# Antibody mutations against UPF0235 protein A3840_02065

The target is UPF0235 protein A3840_02065 from Alphaproteobacteria: MQASGLILHVRVTPNAGRDAIMGVESRDDGTSVLRVRVAAVPDKGKANAALMALLARALDVPKSSLSLVSGETGRIKALAVKGDADLLAARARALA

Starting antibody Fv, with heavy (HC) and light (LC) chains each numbered sequentially: VH: QVQLQESGPGLVEPSGTLSLTCAVSGGSFSRLDYWTWVRQTPGTGLEWIGEIDYKEDTNYNPSLKSRVTISVDKSKNQFSLKLSSVIAADTAAYYCARIPLIRFAADYWGQGTLVTVSS VL: DIQMTQSPSSLSASVGDRVSITCRASQNIIDELNWYQQKPGKAPKLLINAASTRQSGVPSRVSGSGSGTDFTLTISSLQSEDFATYYCQQNGKNTLTFGQGTKVEIK

None of these binders has been made or tested; all structures and binding effects are predictions.

## HC N59E + L101E + F104W

Problem: Up, down or flat: how does HC N59E + L101E + F104W affect predicted binding?

Solution: Down. In CDR-H3, Glu101 forms a salt bridge with target Arg57, and Trp104 adds contacts with target Asp19 and Ala20. However, HC Arg31 and Tyr34 lose their hydrogen bonds to Arg57, which may outweigh those gains. HC Glu59 makes no lasting contact.

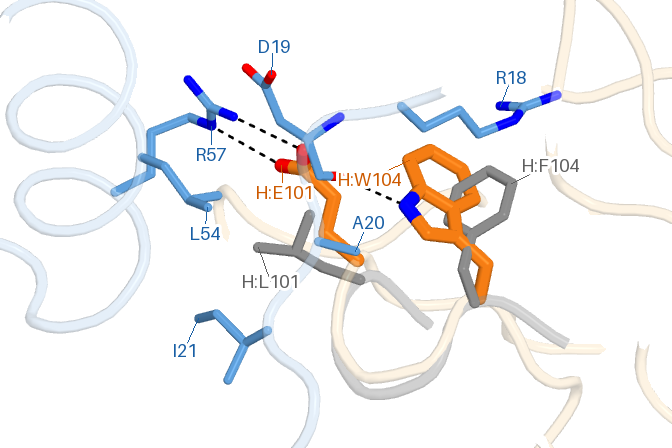
HC L101E + F104W near target Arg18, Ile21 and Arg57, with old side chains gray, new ones orange and target residues blue. In every panel, a dashed line is a polar contact in that particular model; only those that persist from model to model count as bonds in the text.

## LC I30R

Problem: True or false: LC I30R is predicted to cost the parent sequence some binding.

Solution: False; predicted binding improves. In CDR-L1, Ile30 only grazes target Asn15, whereas Arg30 packs against Ala16, probably thanks to its longer reach. This candidate becomes the parent sequence.

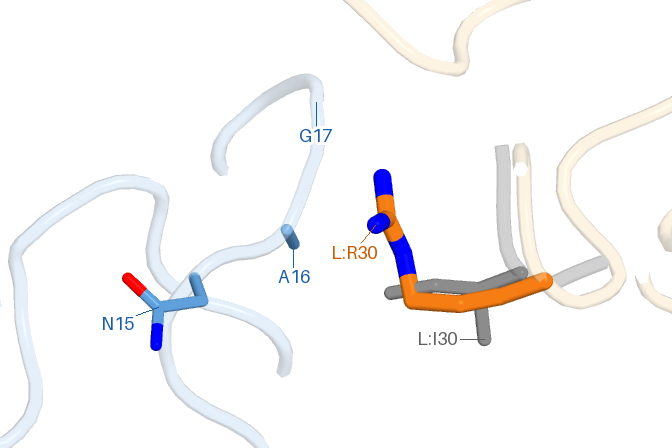
LC I30R beside target Asn15, Ala16 and Gly17.

## HC F104K

Problem: Which way does predicted affinity move with HC F104K?

Solution: Sharply downward. Phe104 packs against target Arg18. Lysine touches target Ala20 but brings a positive charge close to that arginine, so repulsion is a likely cause. Two LC contacts with the same target loop also disappear.

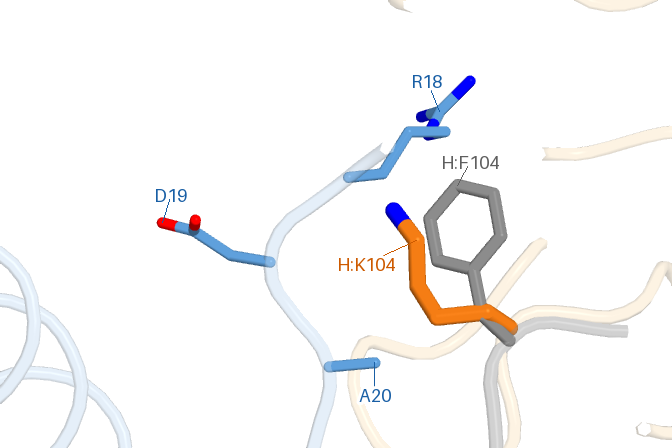
HC F104K beside target Arg18, Asp19 and Ala20.

## HC Y34W + LC G92D

Problem: For HC Y34W + LC G92D, indicate the direction of any predicted change in binding.

Solution: Downward. In CDR-H1, Tyr34 packs against and hydrogen-bonds to target Arg57, which tryptophan scarcely reaches. In CDR-L3, Asp92 gains a hydrogen bond to the backbone of target Gly17, but LC Asn94 loses its bond to Arg18. Either mutation could be responsible.

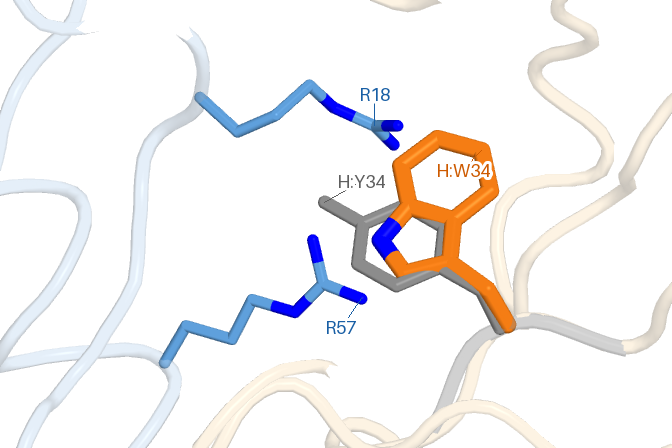
HC Y34W near target Arg18 and Arg57.

## HC R31S + F104S + LC D31A

Problem: Is predicted binding up, down or flat with HC R31S + F104S + LC D31A?

Solution: Down. HC Ser31 gives up a salt bridge with target Asp60, HC Ser104 loses the packing on target Arg18, and LC Ala31 drops a salt bridge with target Arg37. Each smaller side chain sheds contacts, so the cost may be shared.

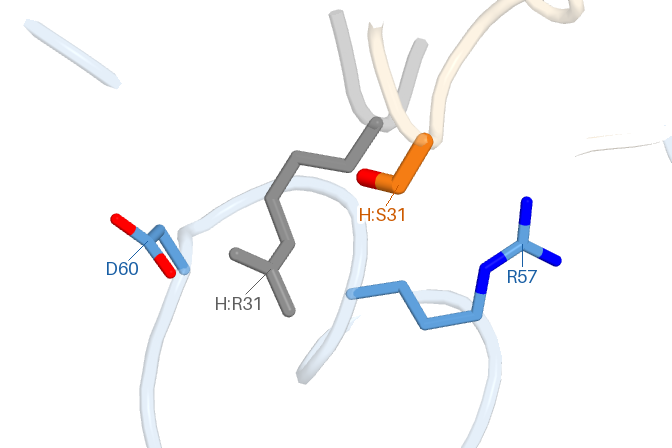
HC R31S near target Arg57 and Asp60.

## HC E51A + L101W + R103T

Problem: True or false: HC E51A + L101W + R103T is expected to weaken binding.

Solution: True, and by a lot. The modelled complex has no reliable arrangement, so new contacts cannot be read. In the parent sequence, Glu51 pairs with target Arg18, while Leu101 and Arg103 make backbone hydrogen bonds with target Ile21. Disturbing both sites at once may be too much.

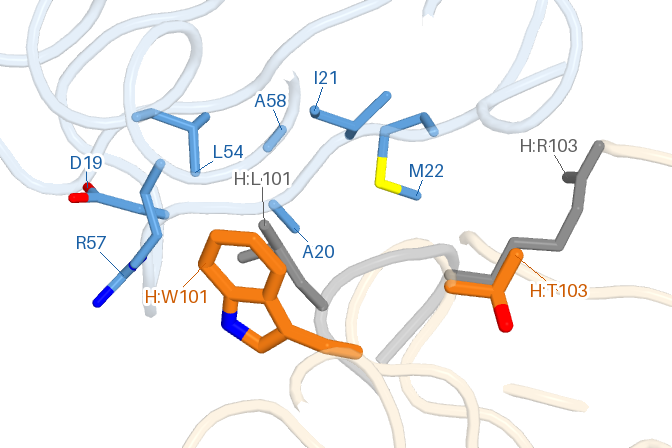
HC L101W + R103T with target Ile21, Met22 and Leu54.

## HC E51D + L101Y

Problem: In which direction does HC E51D + L101Y move computed affinity?

Solution: Upward. The shorter Asp51, in CDR-H2, keeps the salt bridge with target Arg18. Tyr101 retains the contacts with target Ile21 and Leu54 and packs on Asp19 instead of Ala20. The binder also shifts, bringing HC Leu32 against target Leu54 and Arg57. The gain may reflect this new fit, though neither mutation can be credited alone. Both enter the parent sequence.

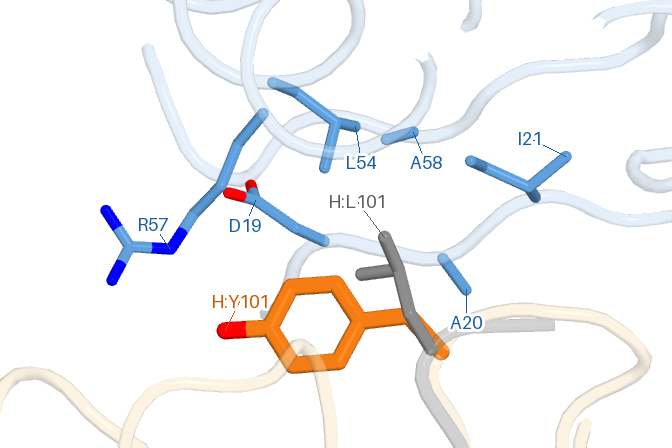
HC L101Y among target Asp19, Ile21 and Leu54.

## HC Y54F + F104I

Problem: Give the direction of any predicted binding change for HC Y54F + F104I.

Solution: Essentially none. In CDR-H2, Phe54 packs on target Arg57 as tyrosine does. Ile104 keeps target Met22 and exchanges Arg18 for Ala20, suggesting that a nonpolar side chain can serve here without a ring. The parent sequence stays.

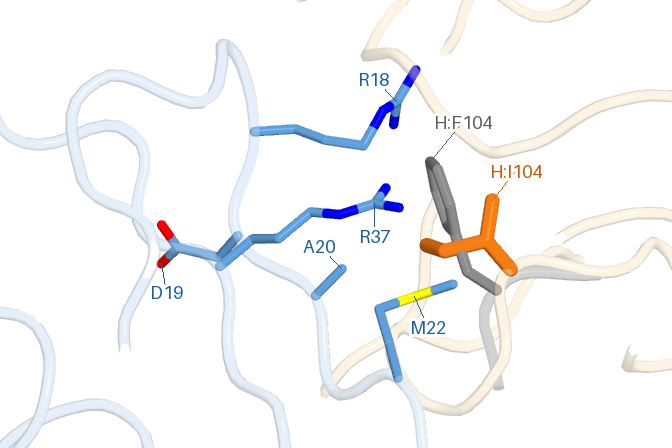
HC F104I near target Arg18, Ala20 and Met22.

## HC Y34D + Y101K + LC G92E

Problem: Up, down or flat: what is the predicted effect on binding of HC Y34D + Y101K + LC G92E?

Solution: Far down. Asp34 gains a salt bridge with target Arg18 but loses tyrosine's hydrogen bond to the Asp19 backbone. Lys101 stops packing on target Asp19 and Leu54, and Glu92 loses a backbone bond to target Arg37. One new charge pair apparently cannot replace so much.

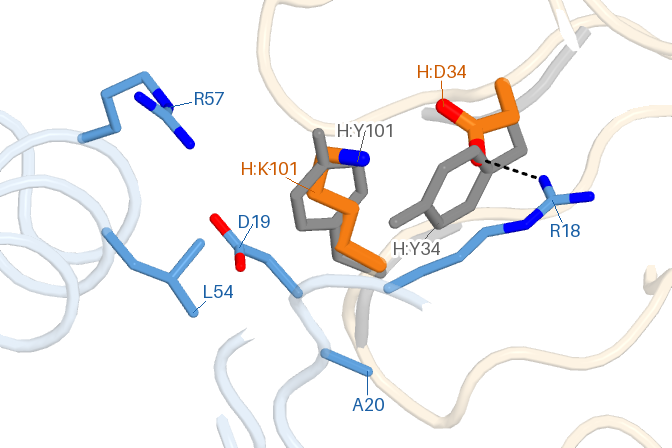
HC Y34D + Y101K near target Arg18, Asp19 and Leu54.

## LC N91Q

Problem: True or false: LC N91Q would reduce predicted binding.

Solution: False; predicted binding is about the same. This CDR-L3 position bonds to target Arg37 through its backbone, which glutamine preserves. Added packing on target Met22 brings no clear benefit, and Asn91 stays.

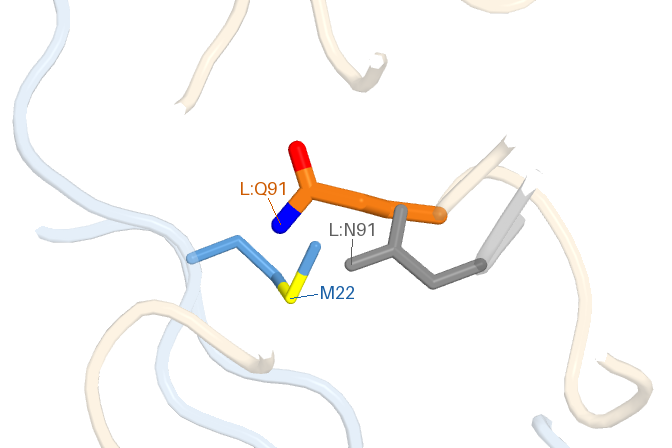
LC N91Q beside target Met22.

## HC Y34E + R103L + LC N94Y

Problem: Where does predicted affinity go with HC Y34E + R103L + LC N94Y?

Solution: Steeply downward, with no trustworthy model of the complex. All three original residues make hydrogen bonds: Tyr34 to target Asp19, Arg103 to target Ile21, Ala94 and Ala96, and Asn94 to target Arg18. Losing their side chains plausibly unsettles the interface, but the blame cannot be divided.

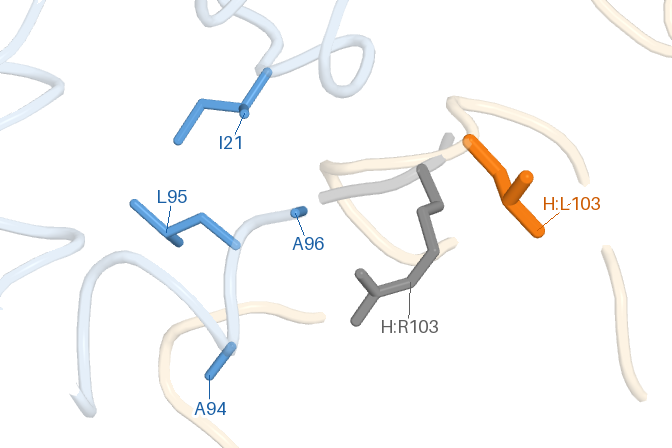
HC R103L with target Ile21, Ala94, Leu95 and Ala96.

## HC Y54E + LC N91I

Problem: Indicate the direction of any change in modelled binding for HC Y54E + LC N91I.

Solution: No clear change. Glu54 trades packing on target Arg57 for a salt bridge, and Ile91 keeps the backbone bond to target Arg37. Elsewhere, the bridge between HC Lys55 and target Asp19 is lost, so gains and losses may cancel. The parent sequence stays.

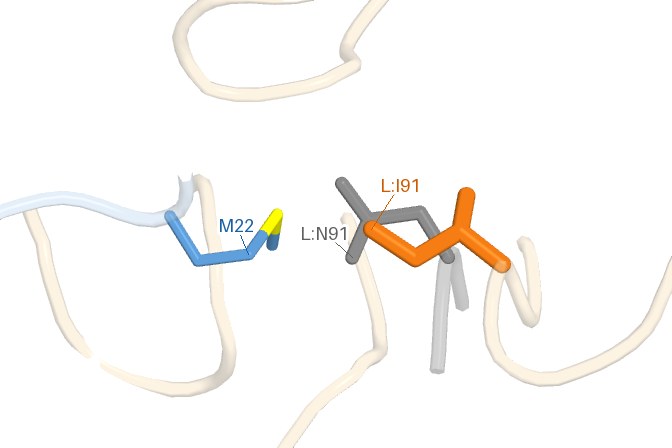
LC N91I beside target Met22.

## LC G92M

Problem: Does LC G92M leave predicted binding up, down or flat?

Solution: Down. The backbone bond to target Arg37 survives, so local contacts do not explain the loss. Farther away, HC Leu32 leaves target Leu54 and HC Lys55 loses its salt bridge. Perhaps a side chain in place of glycine alters how the whole antibody sits.

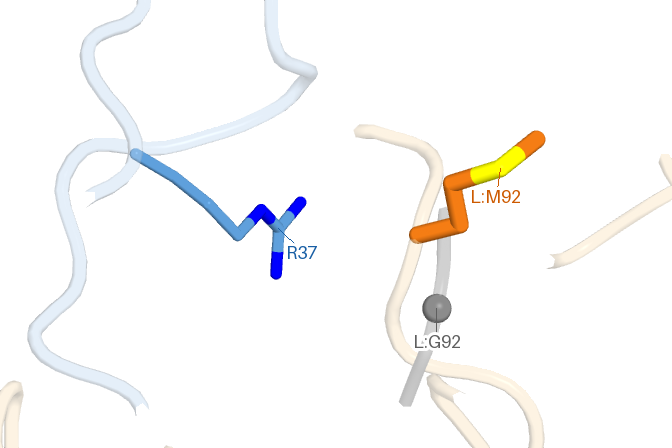
LC G92M beside target Arg37.

## HC Y34F

Problem: True or false: HC Y34F is predicted to cost some binding.

Solution: True; the predicted loss is large. Phenylalanine still packs on target Arg18 but lacks the hydroxyl that bonds to the backbone of target Asp19. With only that group removed, its hydrogen bond appears to be a key anchor.

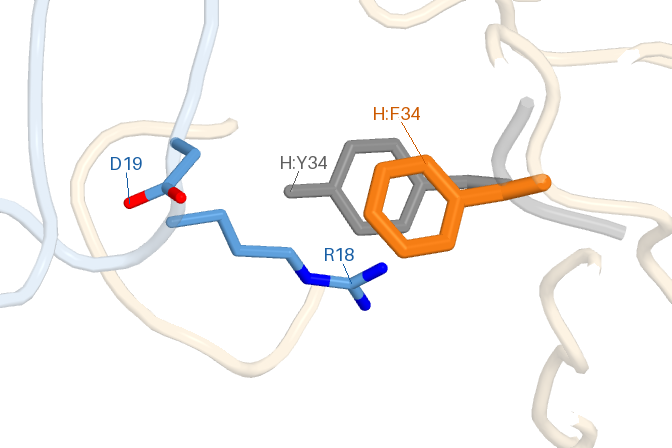
HC Y34F beside target Arg18 and Asp19.

## HC L32M + LC A50R + K93R

Problem: Which way does HC L32M + LC A50R + K93R move expected affinity?

Solution: Upward. Met32 keeps leucine's packing on target Leu54, Arg57 and Ala58. In CDR-L2, where alanine makes no lasting contact, Arg50 packs on target Gly23 and bonds to the Val24 backbone, despite the like charge of target Arg35 nearby. Arg93 adds a backbone bond to target Arg37. The wider interface may explain the gain, though no mutation is isolated. All three join the parent sequence.

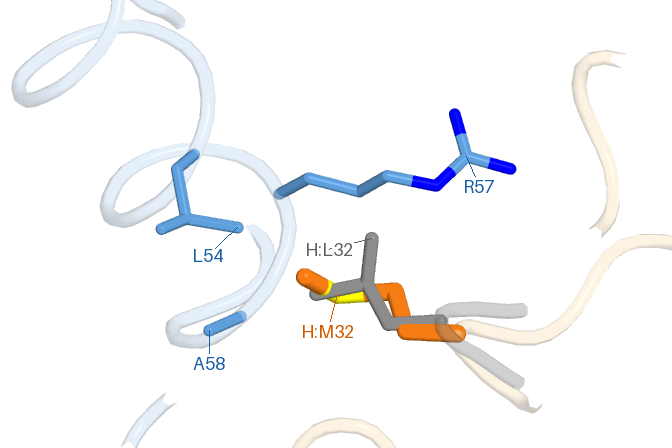
HC L32M against target Leu54, Arg57 and Ala58.

## HC M32L + Y101L

Problem: For HC M32L + Y101L, state the direction of any predicted binding change.

Solution: Downward. Restored to leucine, position 32 packs only on target Arg57, and position 101 moves from target Asp19 to Ala20. HC Tyr34 and Lys55 also lose their links to Asp19, suggesting that Met32, Tyr101 or both help position those neighbours. Both are retained.

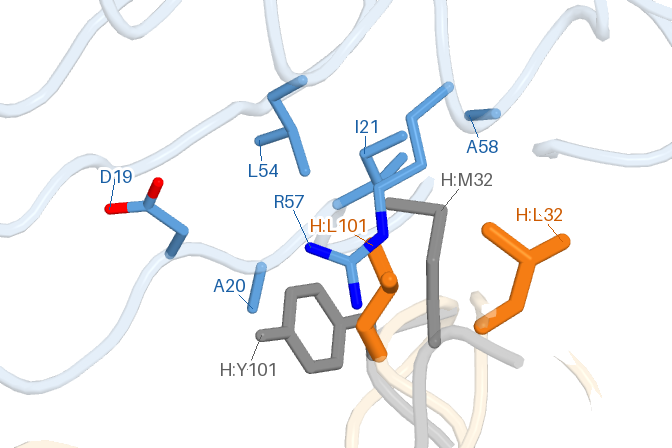
HC M32L + Y101L near target Asp19, Leu54 and Arg57.

## The resulting design and what the target favors

The best design carries HC L32M + E51D + L101Y and LC I30R + A50R + K93R. It has a confidently modelled interface and is predicted to bind far better than the starting antibody: VH: QVQLQESGPGLVEPSGTLSLTCAVSGGSFSRMDYWTWVRQTPGTGLEWIGDIDYKEDTNYNPSLKSRVTISVDKSKNQFSLKLSSVIAADTAAYYCARIPYIRFAADYWGQGTLVTVSS VL: DIQMTQSPSSLSASVGDRVSITCRASQNIRDELNWYQQKPGKAPKLLINRASTRQSGVPSRVSGSGSGTDFTLTISSLQSEDFATYYCQQNGRNTLTFGQGTKVEIK

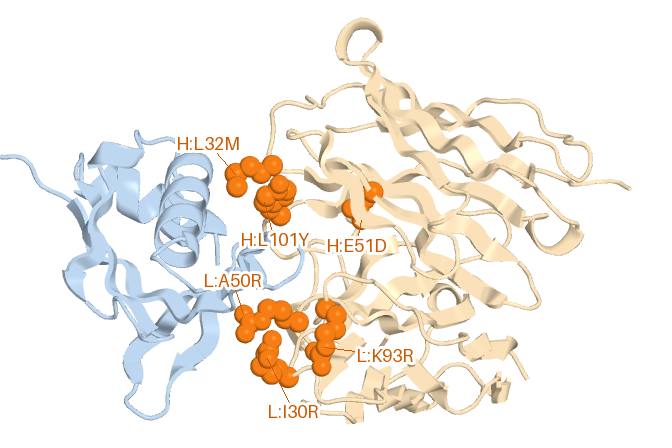
The final complex, with the target pale blue, the binder pale orange and mutated side chains as orange spheres.

Around target Arg18 and Asp19, the predictions favor tyrosine at HC 34, hydroxyl included, an acid at HC 51 and a nonpolar residue such as phenylalanine or isoleucine at HC 104. HC 101 and 103 hold target Ile21 through backbone bonds, with tyrosine and arginine the apparent preferences, although these positions change only alongside others. HC Met32 and Tyr101 pack against the helix bearing target Leu54.

On the other chain, the predictions favor arginine at LC 30 and, as part of a combined change, at LC 50 and 93. LC Asp31 and Glu32 pair with target Arg35, while the backbone of LC 91 to 93 holds target Arg37. LC 91 and HC 54 tolerate varied side chains.

The predictions argue against lysine at HC 104, replacing HC Tyr34 or LC Gly92, and giving up established packing and hydrogen bonds for a new salt bridge.